# Substitutions in a minibinder against cytochrome c oxidase assembly factor 6

The target was cytochrome c oxidase assembly factor 6.

Target sequence: MINFLFVFGAVMTAPNSAERKACWDARDHLWKCLDDNDDNVASCQRFQSEFEAKCPAQWVKYFTKRRDFLKYKEKMQTEGFAPAEGPQGAS

Starting binder sequence: SPKETIKRMIREMVEILASIMMENYGVTDDETRRELIEIGEEVIAEDPPGVKEIFEKRAKERLEERRAQ

Predicted complex (target, then binder):
């Protein structure tokens, strides 16, 4: 069985840290804009474009799904319900 | 259901991480992909409050190794 923690740690410390930092900084800037604007992507399009330019495509997909996941968890924890209403949690 | 929605979201994230890691290691076989996905799902689904602590321990070990060099 592969040691998941070792593999996960290697991803966190990959050699090209400057590119990783640029990608993660762009992600953080986008996420802050979205937080400040109620997830209105149109208001944050410049940050979205920079995020897509600085990050490899697979990381863009990962971070986008991760934000959706975190927002869904936050909604479940703060509202204490959410039967199967469909995917309107973005607003 | 919320539990099923969360499980699906976790699976999608783990699939991407597994692909990234396999590409970085030059590994392409489906059996390894399935094993990485199962490992990721088990770790995240167990919701270890210790994921942060486990990461911090591994990071500290790596930092100590680099300082010793």
């Amino acid at each position: 069985m592969i040691n998941f923690l070792f593999v996960f740690g290697a991803v966190m410390t990959a050699p090209n840290s400057a590119e990783r930092k640029a990608c993660w900084d762009a992600r953080d800037h986008l996420w802050k804009c979205l937080d400040d604007n109620d997830d209105n992507v149109a208001s944050c399009q410049r940050f979205q474009s920079e995020f897509e330019a600085k990050c490899p495509a697979q990381w863009v997909k990962y971070f986008t799904k991760r934000r959706d996941f975190l927002k869904y968890k936050e909604k479940m924890q703060t509202e204490g319900f959410a039967p199967a209403e469909g995917p309107q949690g973005a607003s | 259901s919320p539990k099923e929605t969360i499980k699906r979201m976790i699976r999608e994230m783990v699939e991407i991480l597994a692909s990234i890691m396999m590409e970085n290691y030059g590994v392409t076989d489906d059996e390894t992909r399935r094993e990485l996905i199962e490992i990721g799902e088990e770790v995240i689904a167990e919701d270890p409050p210790g994921v942060k602590e486990i990461f911090e321990k591994r990071a500290k070990e790596r930092l100590e190794e680099r300082r010793a060099q």

All structures and effects on binding described here were computed, and none was tested by experiment.

## Helix 2 and the binder's C-terminal end

The first trial, I44L in helix 2, was superior to the starting sequence by the score. I44 had made no consistent contact with the target, whereas leucine brushed target Y62 and R66. The binder also resettled, bringing its I6 against target M76. Moving the side chain's branch point outward may have improved the fit, though such light contact is a thin explanation. This variant became the parent sequence.

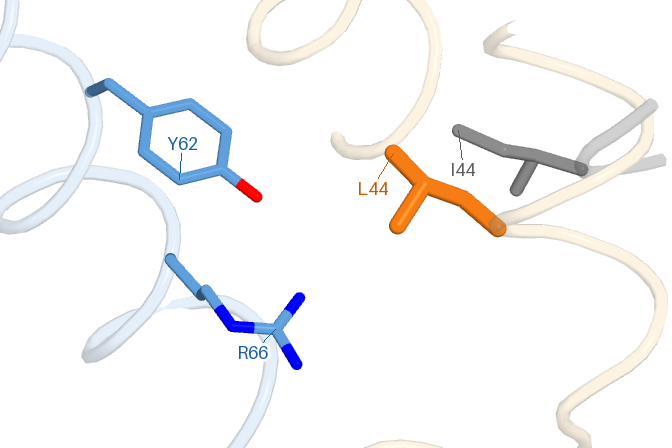
I44L is shown with target Y62 and R66, the old side chain in gray, the new one in orange and target residues in blue. Each close-up shows one of several predicted models, with close polar atoms joined by dashes; only those that persist from model to model count as bonds in the text.

R67F, near the end of helix 3, made no appreciable predicted difference and was not kept. Although the binder's placement changed, neither side chain engaged the target reliably, so the aromatic ring apparently found nothing to settle against.

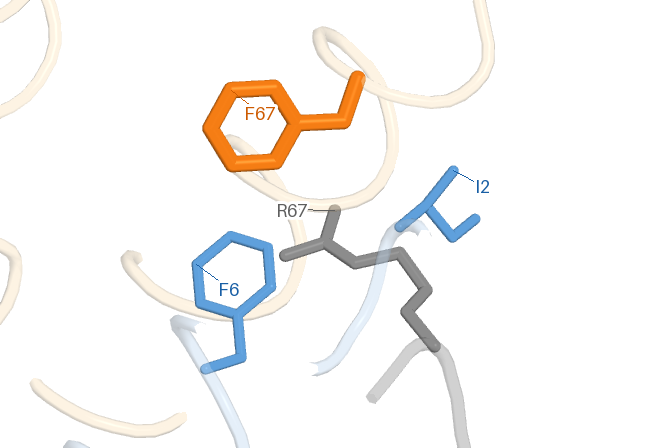
R67F is shown with target I2 and F6, the old binder superimposed on the new pose.

## The middle of helix 1

M13E was predicted to impair binding and was rejected. The binder's methionine had lain among target Y62, K65, R66 and F69. Glutamate kept the first three and formed a salt bridge with R66, but lost F69. As the binder moved, its I6 exchanged target M76 for F69, and its M9 reached target D68. The ion pair probably could not repay the cost of putting a carboxylate where a flexible, nonpolar chain had fitted between aromatic rings.

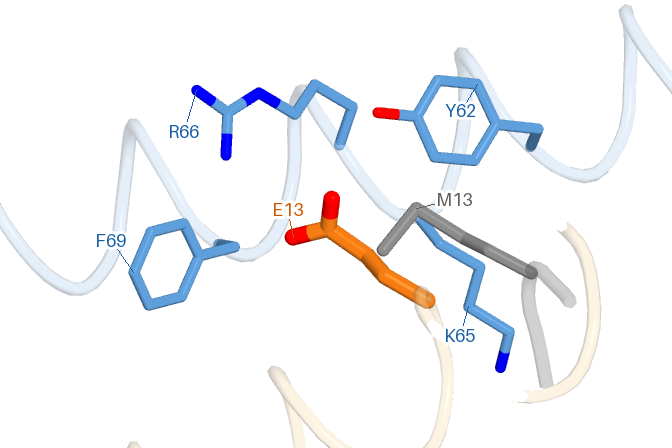
M13E is shown among target Y62, K65, R66 and F69.

Next door, V14A brought a predicted gain. Neither valine nor alanine held a contact with the target, but the binder repositioned and its S19 gained a hydrogen bond to target Q58. The benefit was presumably indirect, with the smaller side chain perhaps letting helix 1 seat differently. A14 joined L44 in the parent sequence.

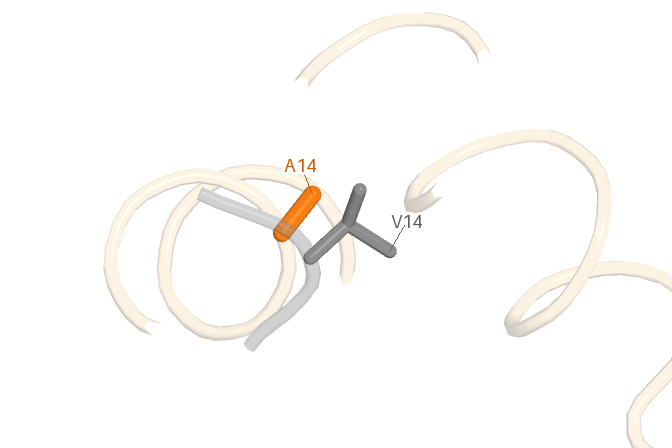
V14A is shown with no target residue close enough to draw.

## The start of helix 3

K52V was predicted to improve binding. Lysine had rested against target W24, W59, Y62 and F63, with its positive charge close to that of target R27. Valine retained only W59 and Y62, while binder I6 picked up target F69 and K73. A compact hydrocarbon plausibly suited this aromatic patch because it removed both the repulsion and the cost of partly burying a charge, even though it touched less of the target. V52 was carried forward.

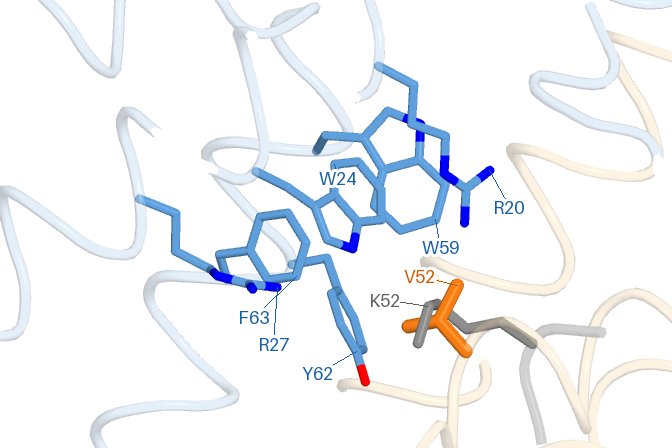
K52V is shown with target R20, W24, R27, W59, Y62 and F63.

V51D produced a large predicted loss and was discarded. Valine had only grazed target Y62 and R66; aspartate lay against target W24 in a rearranged complex. Binder P48 gained packing with target R66 and F69 and a backbone hydrogen bond to R66. However, binder I6 left target K73, binder L17 left target W59, and binder S19 lost its hydrogen bond to target Q58. The charge may have been hard to accommodate in the previous arrangement, so that helix 1 paid for a change in helix 3.

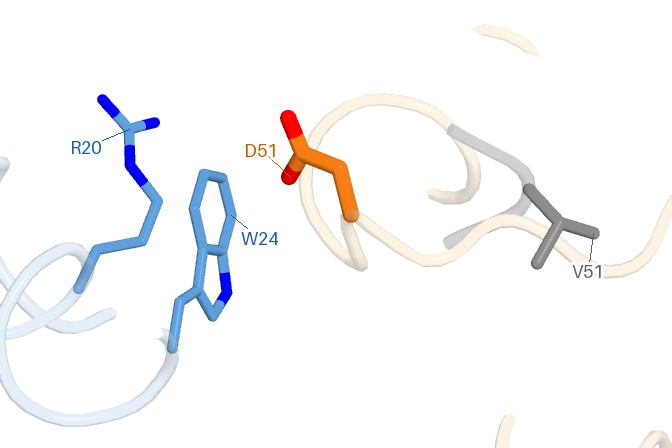
V51D is shown with target R20 and W24, the old binder overlaid on the new pose.

## The edges of the interface

N24I, late in helix 1, was predicted to be tolerated, with no advantage. A glancing contact with target T13 gave way to packing against target A14. That small nonpolar contact seemed to add little, and the parent sequence kept its asparagine.

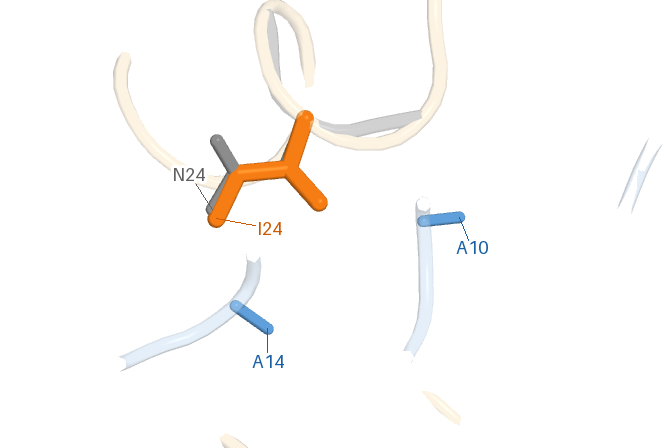
N24I is shown with target A10 and A14, the old binder superimposed on the new pose.

At the other end of the helix, T5L came out level with the parent sequence and was not adopted. Threonine and leucine both leaned on target Y72, and the larger side chain recruited no further partner.

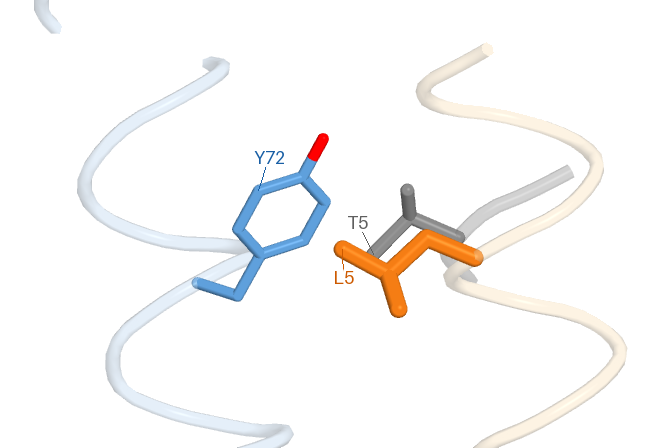
T5L is shown beside target Y72.

R67I left predicted binding essentially unchanged, so arginine stayed. In the current parent sequence, R67 skimmed target M12, while isoleucine made no lasting contact. Together with R67F, this suggested that the position contributed little.

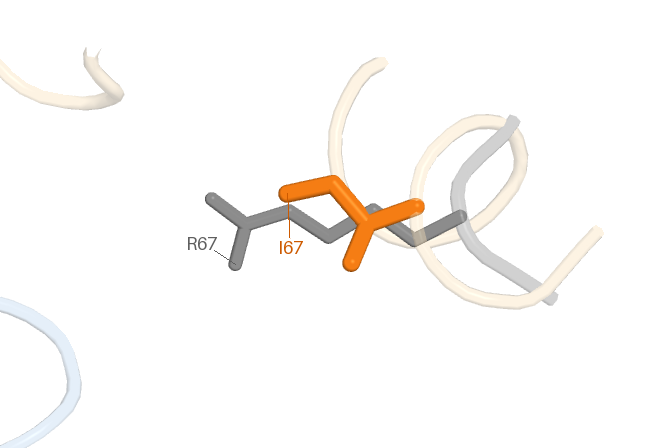
R67I is shown with the old binder overlaid on the new pose and no target residue near enough to draw.

## The central face of helix 1

M13W was predicted to be severely damaging, and methionine was retained. Tryptophan touched the same target residues, Y62, K65, R66 and F69, but packing was lost between binder I6 and target K73 and between binder E12 and target K65. The rigid indole may have been too bulky to fit without disturbing the neighboring contacts. With glutamate also inferior by the score, the site appeared to select for both shape and nonpolar character.

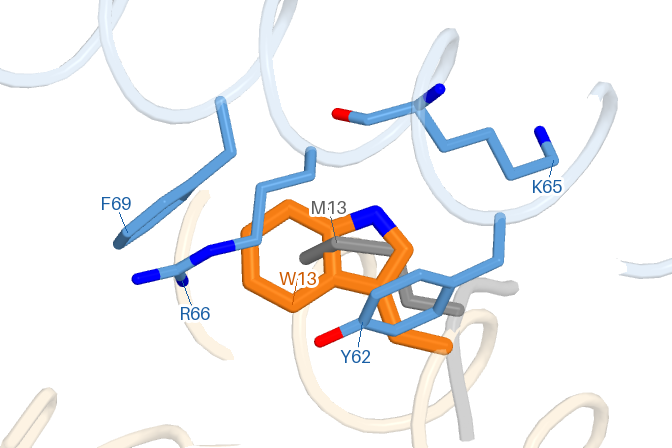
M13W is shown among target Y62, K65, R66 and F69.

One turn along, I16E was neutral by the score and was not kept. Isoleucine had contacted target Q58, K61, Y62 and K65, and glutamate preserved all but Q58. The salt bridge from binder E12 to target K65 disappeared, as did the hydrogen bond from binder S19 to target Q58. General attraction to the nearby target lysines may have offset these losses.

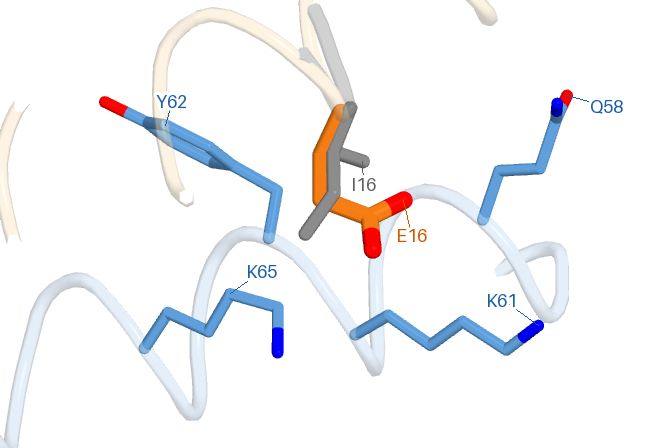
I16E is shown with target Q58, K61, Y62 and K65.

## The flanks of helices 1 and 3

K57A gave neither a predicted gain nor a loss, and lysine remained. Neither side chain had a persistent partner on the target. Binder I6 lost its contact with target F69 at no evident cost.

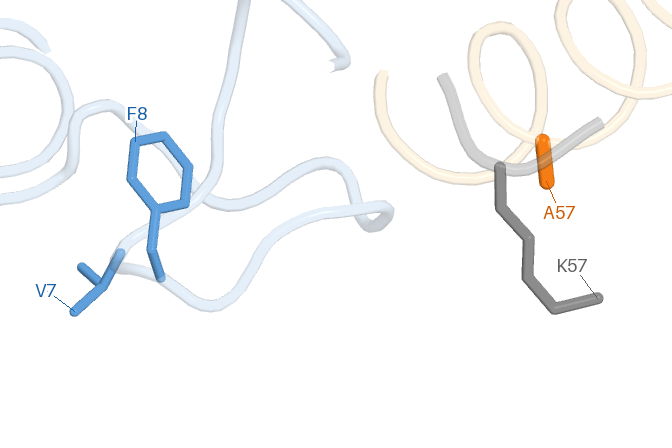
K57A is shown with target V7 and F8.

Y25M was predicted to be tolerated but did not enter the parent sequence. Tyrosine had rested on M12 in a target loop, and methionine did not maintain the contact, which therefore looked dispensable.

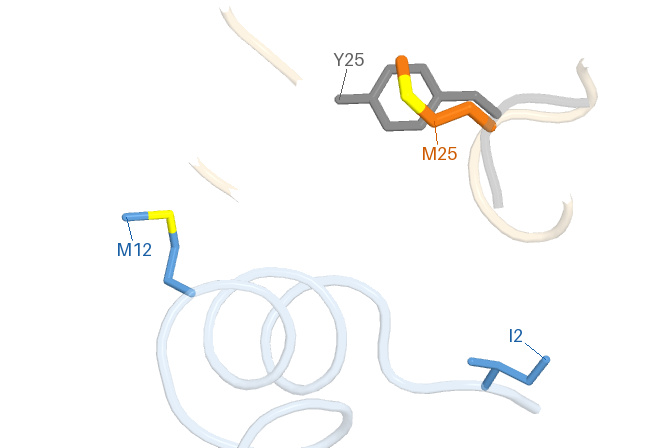
Y25M is shown with target I2 and M12.

With T5I, predicted binding stayed about the same, and threonine was kept. Isoleucine also lay against target Y72, while binder I6 lost target F69 and K73. As with leucine, making position 5 more hydrophobic brought no net benefit.

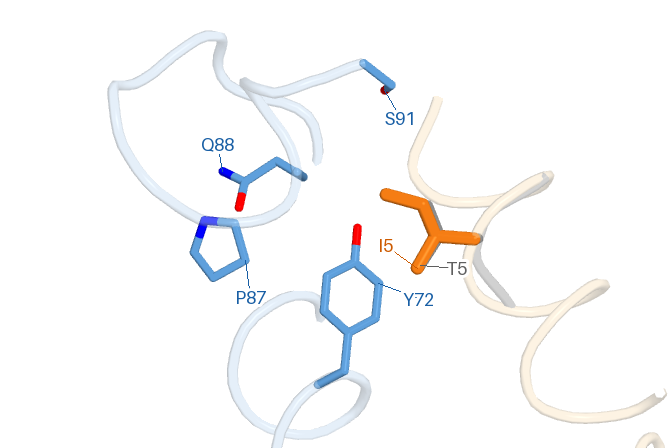
T5I is shown with target Y72, P87, Q88 and S91, the old binder superimposed on the new pose.

M21A roughly matched the parent sequence by the score and was set aside. Methionine had touched target F8 and V11 in the starting complex but no longer engaged the target consistently, and neither did alanine. Shortening it probably removed nothing the interface still used.

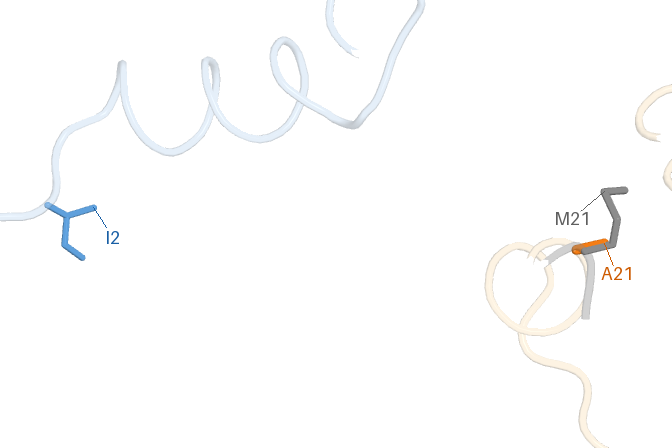
M21A is shown with target I2.

V51L had no clear effect on predicted binding and was not retained. Leucine made the same faint contacts as valine with target Y62 and R66, although binder I6 lost target K73 and binder V52 lost target Y62. The contrast with aspartate suggested that this position could accept extra hydrocarbon much more readily than a negative charge.

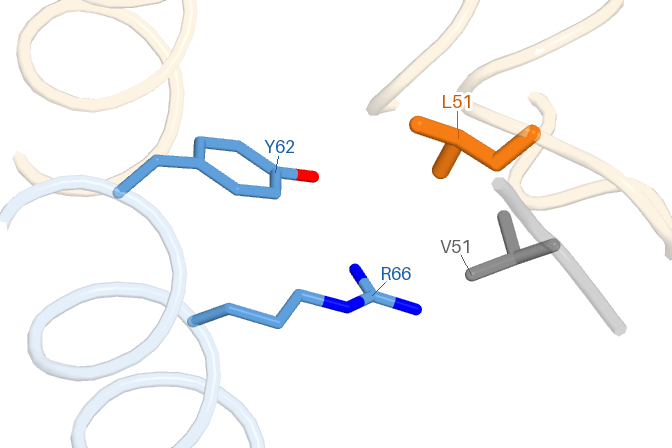
V51L is shown with target Y62 and R66.

K57M was neither superior nor inferior by the score, and the parent sequence stood. Methionine, like lysine and alanine, formed no stable contact with the target, which likely explains the position's indifference.

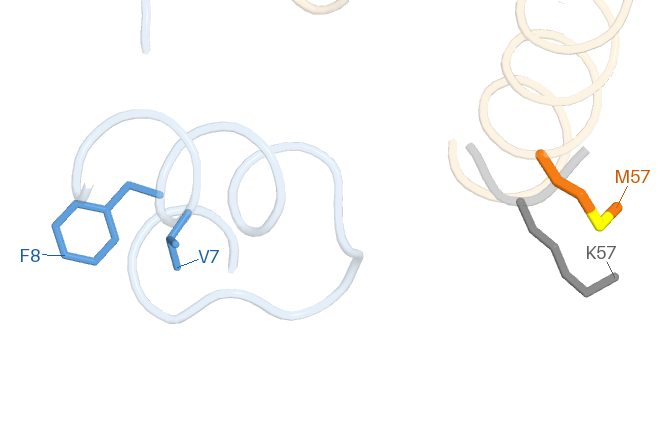
K57M is shown with target V7 and F8.

## The interface as a whole

The best design combined I44L, V14A and K52V. It was far superior to the starting sequence by the score, and its interface was modeled with confidence.

Final binder sequence: SPKETIKRMIREMAEILASIMMENYGVTDDETRRELIEIGEEVLAEDPPGVVEIFEKRAKERLEERRAQ

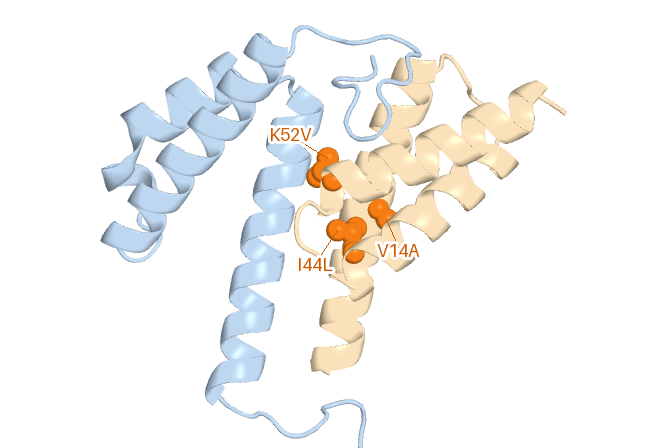
The final complex is shown with the target in pale blue, the binder in pale orange and the side chains from V14A, I44L and K52V as orange spheres.

The predictions favored a largely nonpolar face of helix 1 laid along the target's helical surface from Q58 to M76. Binder P2, T5, I6, M9 and I10 together covered target F69, Y72, K73 and M76. Binder M13 occupied the center, and binder I16, L17 and I20 covered target Q58, W59, K61, Y62 and K65. Polar contacts bordered this strip: binder S19 hydrogen-bonded to target Q58, and salt bridges joined binder E12 to target K65, binder D47 to target R66 and K73, and binder E56 to target R20. Most of these binder positions were never varied, so their roles rest on the modeled contacts alone.

Among the side chains compared, the predictions favored flexible, nonpolar methionine at binder position 13 and compact valine at 52, against target W59 and Y62. They also favored small alanine at 14, leucine at 44 and an aliphatic residue at 51, although these made little or no direct contact. Hydrophobic replacements at 5, 24, 57 and 67 offered no predicted advantage. The choices to avoid, by these predictions, were an acidic side chain at 13 or 51, a ring as bulky as tryptophan at 13, and a positive charge at 52 beside target R27.